Researcher: The target is a bacterial protein with a tRNA/rRNA methyltransferase SpoU type domain, a family that methylates RNA. The sequence may be only one domain of it. The binder is a nanobody of 125 residues, and the starting design is the first incumbent.

Target: MKLSFVLVSPARAANVGAAARAIKTQGFSELIVVNSQAHREEEAAWVACGAEDILANIREVASLEELREEFELMVATTARERGSPRHYLSPAELGEQLSHQQEQVKRTAIVFGCEASGLSNADLSICDLLSYVPGGLRPFQRKVQREPTALYL
Starting nanobody: QVQLVETGGGLVQAGGSLRLSCAASGRTFSRLAIAWFRQAPGTEREFVALINVLGATNYADSVKGRFVISRDNDKNMAYLQMNSLKSEDTAIYYCGALKFGSGGYPVGADDIDYWGQGTQVTVSS

Backbone model:
Amino acid sequence: MKLSFVLVSPARAANVGAAARAIKTQGFSELIVVNSQAHREEEAAWVACGAEDILANIREVASLEELREEFELMVATTARERGSPRHYLSPAELGEQLSHQQEQVKRTAIVFGCEASGLSNADLSICDLLSYVPGGLRPFQRKVQREPTALYL
Amino acid sequence: QVQLVETGGGLVQAGGSLRLSCAASGRTFSRLAIAWFRQAPGTEREFVALINVLGATNYADSVKGRFVISRDNDKNMAYLQMNSLKSEDTAIYYCGALKFGSGGYPVGADDIDYWGQGTQVTVSS
Repeated sequence: MKLSFVLVSPARAANVGAAARAIKTQGFSELIVVNSQAHREEEAAWVACGAEDILANIREVASLEELREEFELMVATTARERGSPRHYLSPAELGEQLSHQQEQVKRTAIVFGCEASGLSNADLSICDLLSYVPGGLRPFQRKVQREPTALYL
Repeated sequence: QVQLVETGGGLVQAGGSLRLSCAASGRTFSRLAIAWFRQAPGTEREFVALINVLGATNYADSVKGRFVISRDNDKNMAYLQMNSLKSEDTAIYYCGALKFGSGGYPVGADDIDYWGQGTQVTVSS
């Protein structure tokens, strides 16, 4: 299974740089930016220190819909701490469930919204699952081979 | 749009088994979570079981250990194997589907995007 990380409308270059650094630290390399060019500002490179290759290879797309057919699974994330957990996966639960699907699900996108507003309802409707990812990037449980489930933003 | 059709309901003796099937139309079945609900006369629809897009399952406490939900994405089918049936299991059983919010947790009837027509299960003593 291959994980790709998707930032929808990131407003701050620093957040894109932090994302690149975090995913590289966890052994990932694919970062996609939707509807933004924030990654092109110098601050992204300053924050990404050591992950400049990921920044250089960022794939830009105009909308989340452009990725729909490319990924078997798209997981929307939220950083909100409130609300019922009944509809959300924890990072550990997501990692556990993904570990059972490694042959059927070849490509998974982990989708993050902007800090202020998160993902729009339209973007959420494109995704297949919701995951609660508070506060930052953390590794997946080892059942998903050190795949991170958290994003520093 | 997705259409759902339940089959396999009927009359069964207490302690017996029955398998319900939910046939889905549409090319997006693999992207939907599937849930079973039931409704006895004079009650609201009650959550029974859910299987999400990754195959993770959840069950109402009243059916745990007796019911097994499964799916076959190649055939656009979901199933509810009901074992050790009790008279309390008598109800109309509905297949439901939802697009997202399907983390493997129980859902309410208001979370369901598409409903089937229902199939009657009657457990006699």

What does the site look like?

Modeller: It is a mixed surface on the target. Helices supply charged and polar residues such as Arg68, Glu69, Arg86, Glu93 and Gln97; strands supply the greasy Leu73, Leu129 and Leu130; and loops add Tyr88, Leu89, Cys127 and Asp128. Numbering is sequential along each chain, not an antibody scheme. Everything here, structures and binding effects alike, comes from computation, and no experiment has tested it. The starting nanobody has no confidently modelled pose, so its contacts can't be read.

Researcher: Take Asn52Met+Phe100Tyr+Tyr105Val first. Position 52 is in CDR2, the other two in CDR3.

Modeller: This variant is expected to be a weaker binder than the incumbent, which stays. Tyr100 adds a hydroxyl to the ring, Val105 gives up an aromatic side chain, and Met52 swaps a polar group for a greasy one. With no reliable pose before or after, the contacts can't say which of these matters.

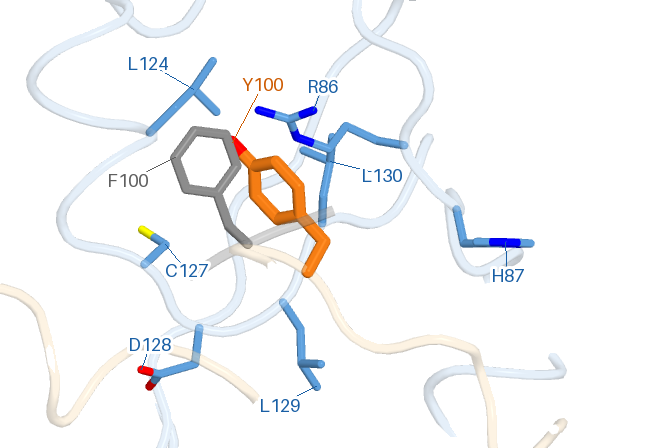
Close-up of Phe100Tyr near target residues Arg86, His87, Leu124, Cys127, Asp128, Leu129 and Leu130, with the old side chain in gray, the new one in orange and the target's residues in blue. These views use one predicted model apiece and draw its polar contacts as dashes; the description keeps to bonds found in a majority of the models.

Researcher: And Asn52Phe+Ser102Arg+Tyr105Glu, which puts a ring in CDR2 and two opposite charges in CDR3?

Modeller: The trio is computed to be unfavorable, and the incumbent is unchanged. Again neither design has a pose firm enough to interpret, so the loss can't be assigned to Phe52, Arg102 or Glu105.

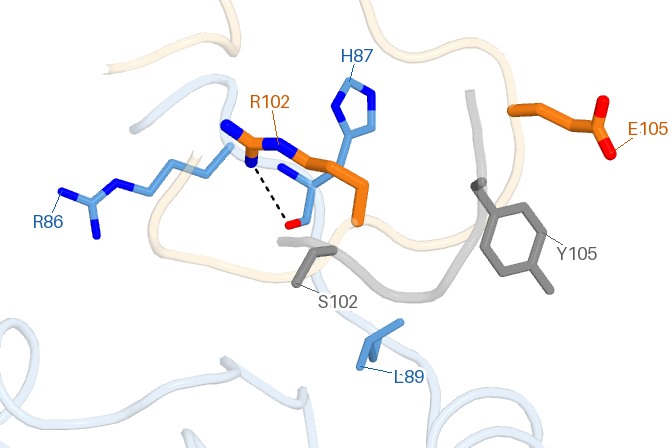
Close-up of Tyr105Glu and Ser102Arg near target residues Arg86, His87 and Leu89, with the old binder laid onto the new pose.

Researcher: Next is Ala56Ser+Tyr105His, one substitution in CDR2 and one in CDR3.

Modeller: The modelled interaction gets stronger, and both substitutions are carried forward. A pose can now be read: the binder's Ser56 rests against the target's Gln97, and His105 lies against Pro85 and Arg86. A small polar side chain plausibly suits the polar Gln97. The two changes came together, so neither can be credited alone.

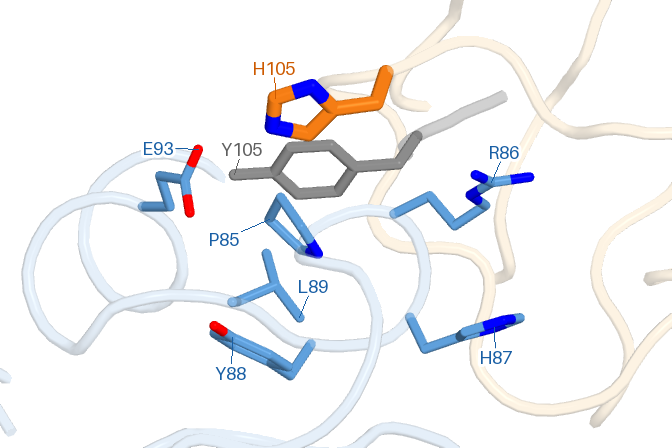
Close-up of Tyr105His near target residues Pro85, Arg86, His87, Tyr88, Leu89 and Glu93.

Researcher: Gly101Ala is a single methyl group in the middle of CDR3. Does it matter?

Modeller: It is predicted to boost binding by a large margin, and Ala101 joins the incumbent. Its own contacts hardly change: glycine and alanine both just graze Arg86 and Leu129. The visible gain is next door, where the backbone of Phe100 now hydrogen-bonds to the target's His87. Alanine is less flexible than glycine, so it may help hold the loop in shape, though that is an inference.

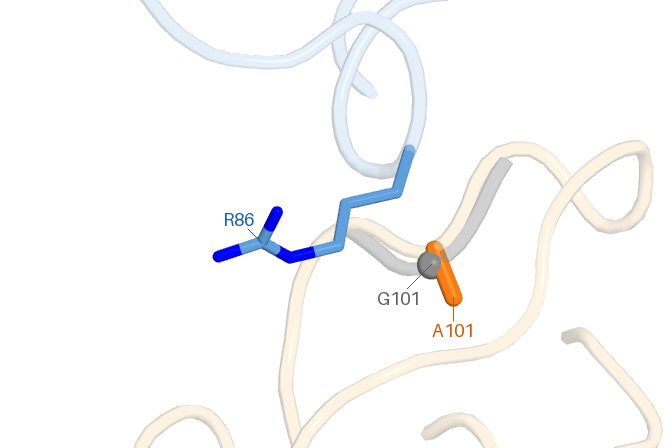
Close-up of Gly101Ala near target residue Arg86.

Researcher: Now Val53His+Phe100Leu+Ser102Gly, with one position in CDR2 and two in CDR3.

Modeller: This variant is predicted to destabilize the complex severely, and the incumbent stays. Before the change, Val53 sits on Leu129, and Phe100 fills a pocket lined by Leu124, Cys127, Asp128, Leu129 and Leu130. Ser102 hydrogen-bonds through its side chain to the backbone of Pro85 and Arg86, and through its own backbone to Arg86 and Gln97. Afterwards no dependable pose remains. Glycine has no side chain to make the serine's bonds, but three changes at once leave the blame open.

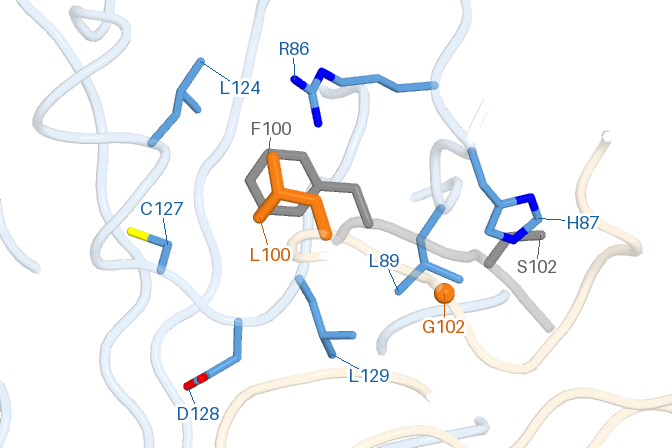
Close-up of Phe100Leu and Ser102Gly near target residues Arg86, His87, Leu89, Leu124, Cys127, Asp128 and Leu129.

Researcher: Then what does Phe100Leu do by itself?

Modeller: Alone, it is predicted to diminish binding, though less drastically than the trio, so Phe100 stays. Leu100 keeps the backbone hydrogen bond to His87 but touches only Asp128 and Leu129, losing Leu124, Cys127 and Leu130. Leucine is greasy but smaller than phenylalanine, and probably underfills the pocket. A new hydrogen bond from the binder's Arg31 to the backbone of the target's Arg68 doesn't make up for it.

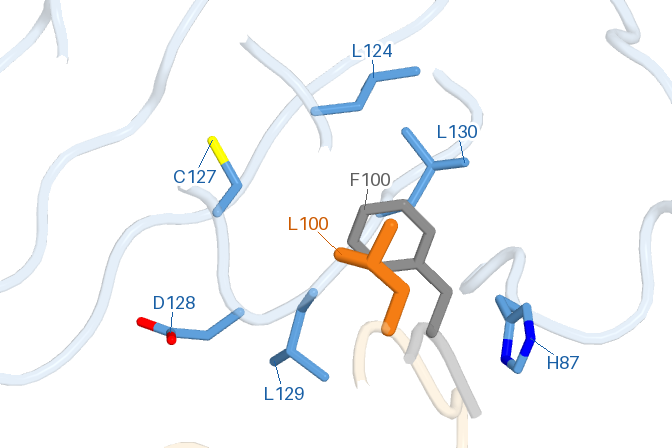
Close-up of Phe100Leu near target residues His87, Leu124, Cys127, Asp128, Leu129 and Leu130.

Researcher: Ser30Arg+Gly104Tyr+Gly108Glu adds three larger side chains, one in CDR1 and two in CDR3.

Modeller: The variant is expected to be a stronger binder, and all three are carried forward. None of the old residues did much: Ser30 and Gly104 had no steady contact, and Gly108 only brushed Arg86. Now Arg30 hydrogen-bonds to the backbone of Glu72, Tyr104 covers Leu89, Glu93 and Gln97, and Glu108 forms a salt bridge with Arg86. Val107 loses its contact with Arg86. Opposite charges make Glu108 a sensible partner for Arg86, but the gain belongs to the set.

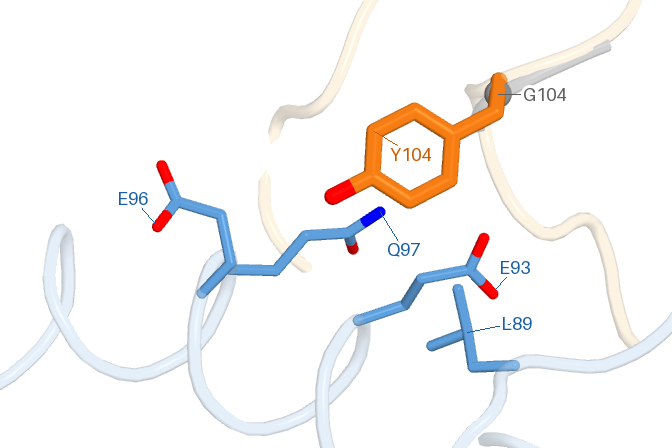
Close-up of Gly104Tyr near target residues Leu89, Glu93, Glu96 and Gln97.

Researcher: Arg27Ile removes a positive charge from CDR1. What follows?

Modeller: Binding is predicted to stay about the same, so the incumbent keeps Arg27. The arginine makes a salt bridge with the target's Glu69, and isoleucine makes no steady contact. That charge pair seems to contribute little overall, perhaps because pairing costs both partners some of their contact with water.

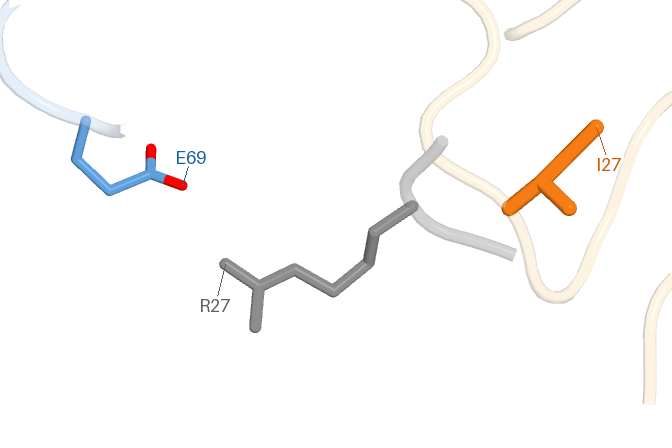
Close-up of Arg27Ile near target residue Glu69.

Researcher: Lys99Arg+His105Ile, both in CDR3?

Modeller: The pair is computed to be unfavorable, and neither is kept. The contacts don't explain it. Arg99 preserves the lysine's side-chain hydrogen bonds to the backbone of Ser125 and Cys127 and adds one to Leu124, while Ile105 still lies against Pro85 and Arg86, as His105 does. Ile105 does lose the histidine's polar, aromatic character, but the pair can't show whether that is the cause.

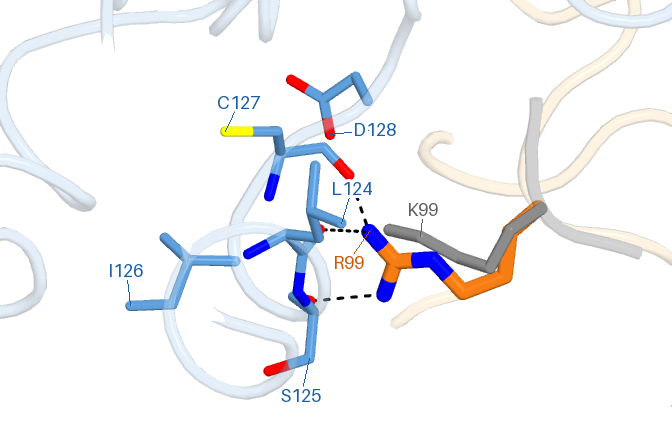
Close-up of Lys99Arg near target residues Leu124, Ser125, Ile126, Cys127 and Asp128.

Researcher: Ser102Val+Tyr104Thr trims the ring at 104 and makes 102 greasy.

Modeller: The modelled interaction gets much weaker, so Ser102 and Tyr104 remain. Val102 keeps the backbone hydrogen bonds to Arg86 and Gln97 and touches more of the target, including His87 and Tyr88, but it can't make the serine's side-chain hydrogen bond to the backbone of Arg86. Thr104 merely skims Gln97, where Tyr104 also covered Leu89 and Glu93. Arg30 loses its bond to Glu72, while Arg31 gains a salt bridge with Glu69. Lost polar bonding and lost aromatic surface are both plausible causes, and they can't be separated.

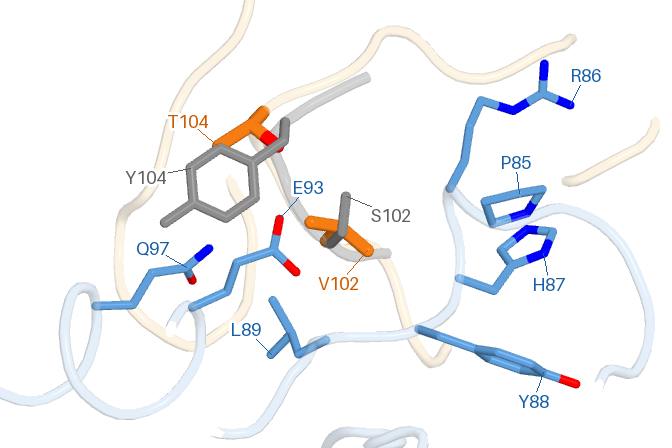
Close-up of Ser102Val and Tyr104Thr near target residues Pro85, Arg86, His87, Tyr88, Leu89, Glu93 and Gln97.

Researcher: Back to position 100, with Phe100Ile.

Modeller: It is predicted to destabilize the complex strongly, and Phe100 holds its place. Ile100 retains the backbone hydrogen bond to His87 but otherwise reaches only His87 and Leu129. Nearby, Lys99 loses its contacts with Ser125 and Cys127, while Asp111 gains one with Arg86. The smaller, non-aromatic side chain probably leaves the pocket poorly filled.

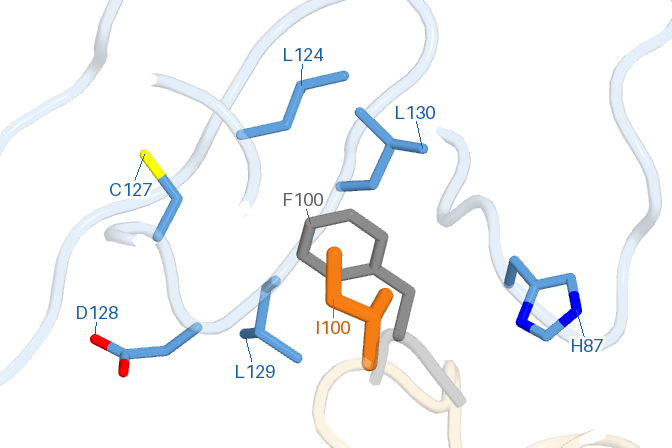
Close-up of Phe100Ile near target residues His87, Leu124, Cys127, Asp128, Leu129 and Leu130.

Researcher: Arg31Met+His105Trp changes CDR1 and CDR3 together.

Modeller: This one is expected to be a far weaker binder, and the incumbent stands. Arg31 forms a salt bridge with Asp128, although it also sits near the like-charged Arg68. His105 lies against Pro85 and Arg86. The variant has no trustworthy pose. Methionine can't replace the charge pairing with Asp128, but the effect of Trp105 is not isolated.

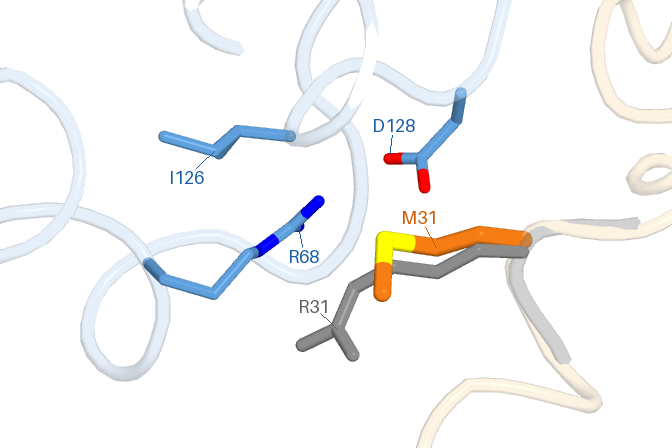
Close-up of Arg31Met near target residues Arg68, Ile126 and Asp128, with the variant laid onto the earlier design's pose.

Researcher: Does Phe100Leu behave differently now that Arg30, Tyr104 and Glu108 are in place?

Modeller: No, it is again predicted to diminish binding, and phenylalanine is retained. Leu100 once more keeps the backbone bond to His87 and touches only Asp128 and Leu129. Lys99 also loses its hydrogen bond to Cys127, and Asp111 picks up a contact with Arg86. The same inference fits: leucine is too small for this pocket.

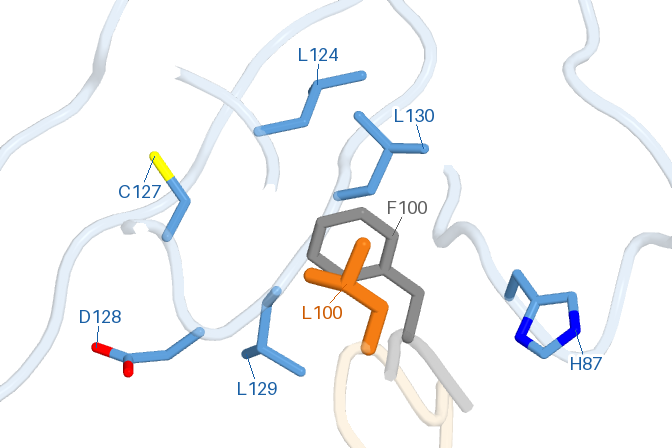
Close-up of Phe100Leu near target residues His87, Leu124, Cys127, Asp128, Leu129 and Leu130.

Researcher: Leu98His+Val107Ala, towards the two ends of CDR3?

Modeller: The computed binding is essentially unchanged, so the incumbent is kept as it is. Leu98 only grazes His87 and Val107 only grazes Arg86; their replacements make no steady contact. With so little to lose at either position, a flat result is unsurprising.

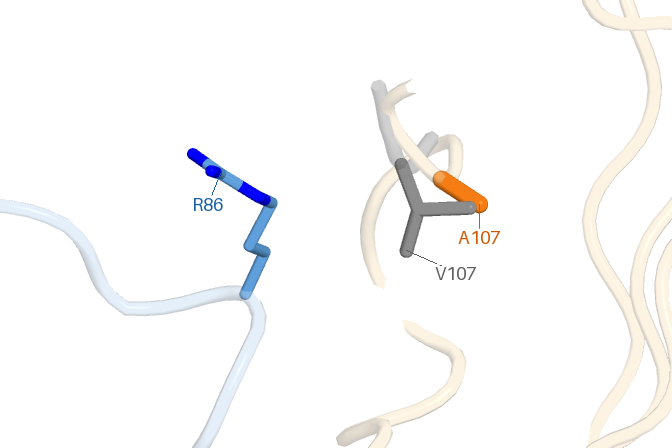
Close-up of Val107Ala near target residue Arg86.

Researcher: Arg31Asn+Phe100Leu+Ser102Leu?

Modeller: The trio is computed to be highly unfavorable, and none of it is adopted. The salt bridge to Asp128, the filled pocket and the serine's bonds to Arg86 and Gln97 all disappear with the confident pose. Phe100Leu alone costs less than this, so the rest lies with Asn31, Leu102 or the combination. Asn31 is uncharged and Leu102 has no polar group in its side chain, which may explain part of it.

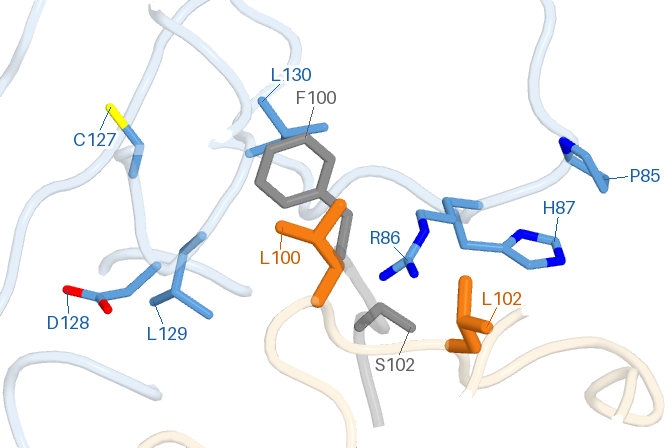
Close-up of Phe100Leu and Ser102Leu near target residues Pro85, Arg86, His87, Cys127, Asp128, Leu129 and Leu130.

Researcher: And Arg31Thr+Leu54Ile+Asp111Phe, which touches all three loops?

Modeller: It is predicted to diminish binding greatly, and the incumbent stays. Thr31 makes only glancing contacts and no salt bridge. Ile54 keeps its backbone hydrogen bond to Gln101 and still meets Leu73, Gln97 and Leu129, but loses Leu98. Phe111 stays against His87 yet gives up the aspartate's salt bridge with Arg86 and hydrogen bond to His87. A new backbone bond from Pro106 to Arg86 doesn't compensate. Two lost charge pairs are the likeliest reason, though the three changes aren't separated.

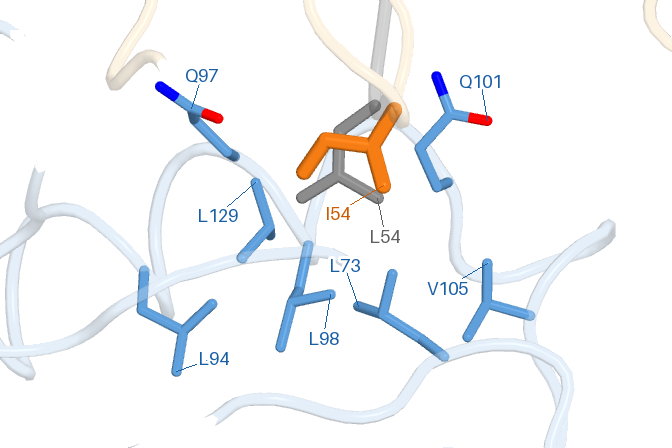
Close-up of Leu54Ile near target residues Leu73, Leu94, Gln97, Leu98, Gln101, Val105 and Leu129.

Researcher: Which design is best overall?

Modeller: It is the incumbent carrying Ser30Arg+Ala56Ser+Gly101Ala+Gly104Tyr+Tyr105His+Gly108Glu. It is predicted to bind far better than the starting design, with moderate confidence in the modelled interface.

Final design: QVQLVETGGGLVQAGGSLRLSCAASGRTFRRLAIAWFRQAPGTEREFVALINVLGSTNYADSVKGRFVISRDNDKNMAYLQMNSLKSEDTAIYYCGALKFASGYHPVEADDIDYWGQGTQVTVSS

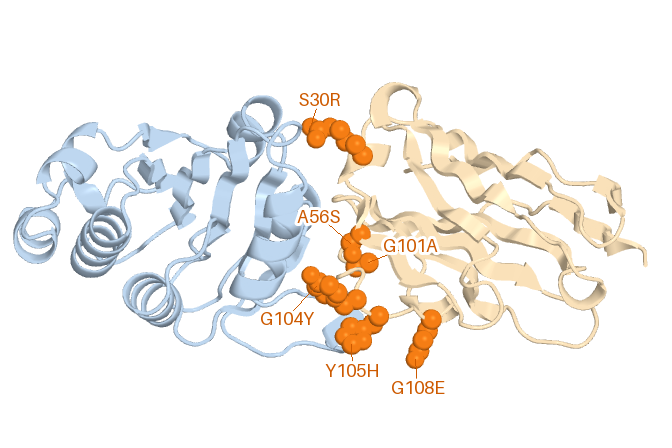
The whole final complex, with the target in pale blue, the binder in pale orange and the side chains that differ from the start shown as orange spheres.

Researcher: So what does this target want from a binder?

Modeller: The predictions favor a CDR3 centred on Phe100, a large aromatic side chain in the pocket around Leu124, Cys127, Leu129 and Leu130. Leucine and isoleucine each fall short there on their own; tyrosine was tried only in a losing trio. Beside it, Ala101 is clearly preferred to glycine.

Position 102 favors a small polar serine. Arginine, glycine, valine and leucine all appear in losing variants, though never alone. Tyr104 offers a broad aromatic surface to Leu89, Glu93 and Gln97, and His105 suits Pro85 and Arg86, but support for both comes from combined changes.

Charge should match the target. Acids at 108 and 111 face Arg86, and a positive residue at 31 faces Asp128. Methionine, asparagine and threonine at 31 all come with large predicted losses, always alongside other changes. In CDR2, Leu54 lies among Leu73, Leu98 and Leu129, with Ser56 beside Gln97.

Positions 27, 98 and 107 look tolerant, so they are reasonable places for changes made for other reasons. What the predictions advise against is shrinking Phe100, and, with less certainty, removing the charges at 31 and 111 or the serine at 102.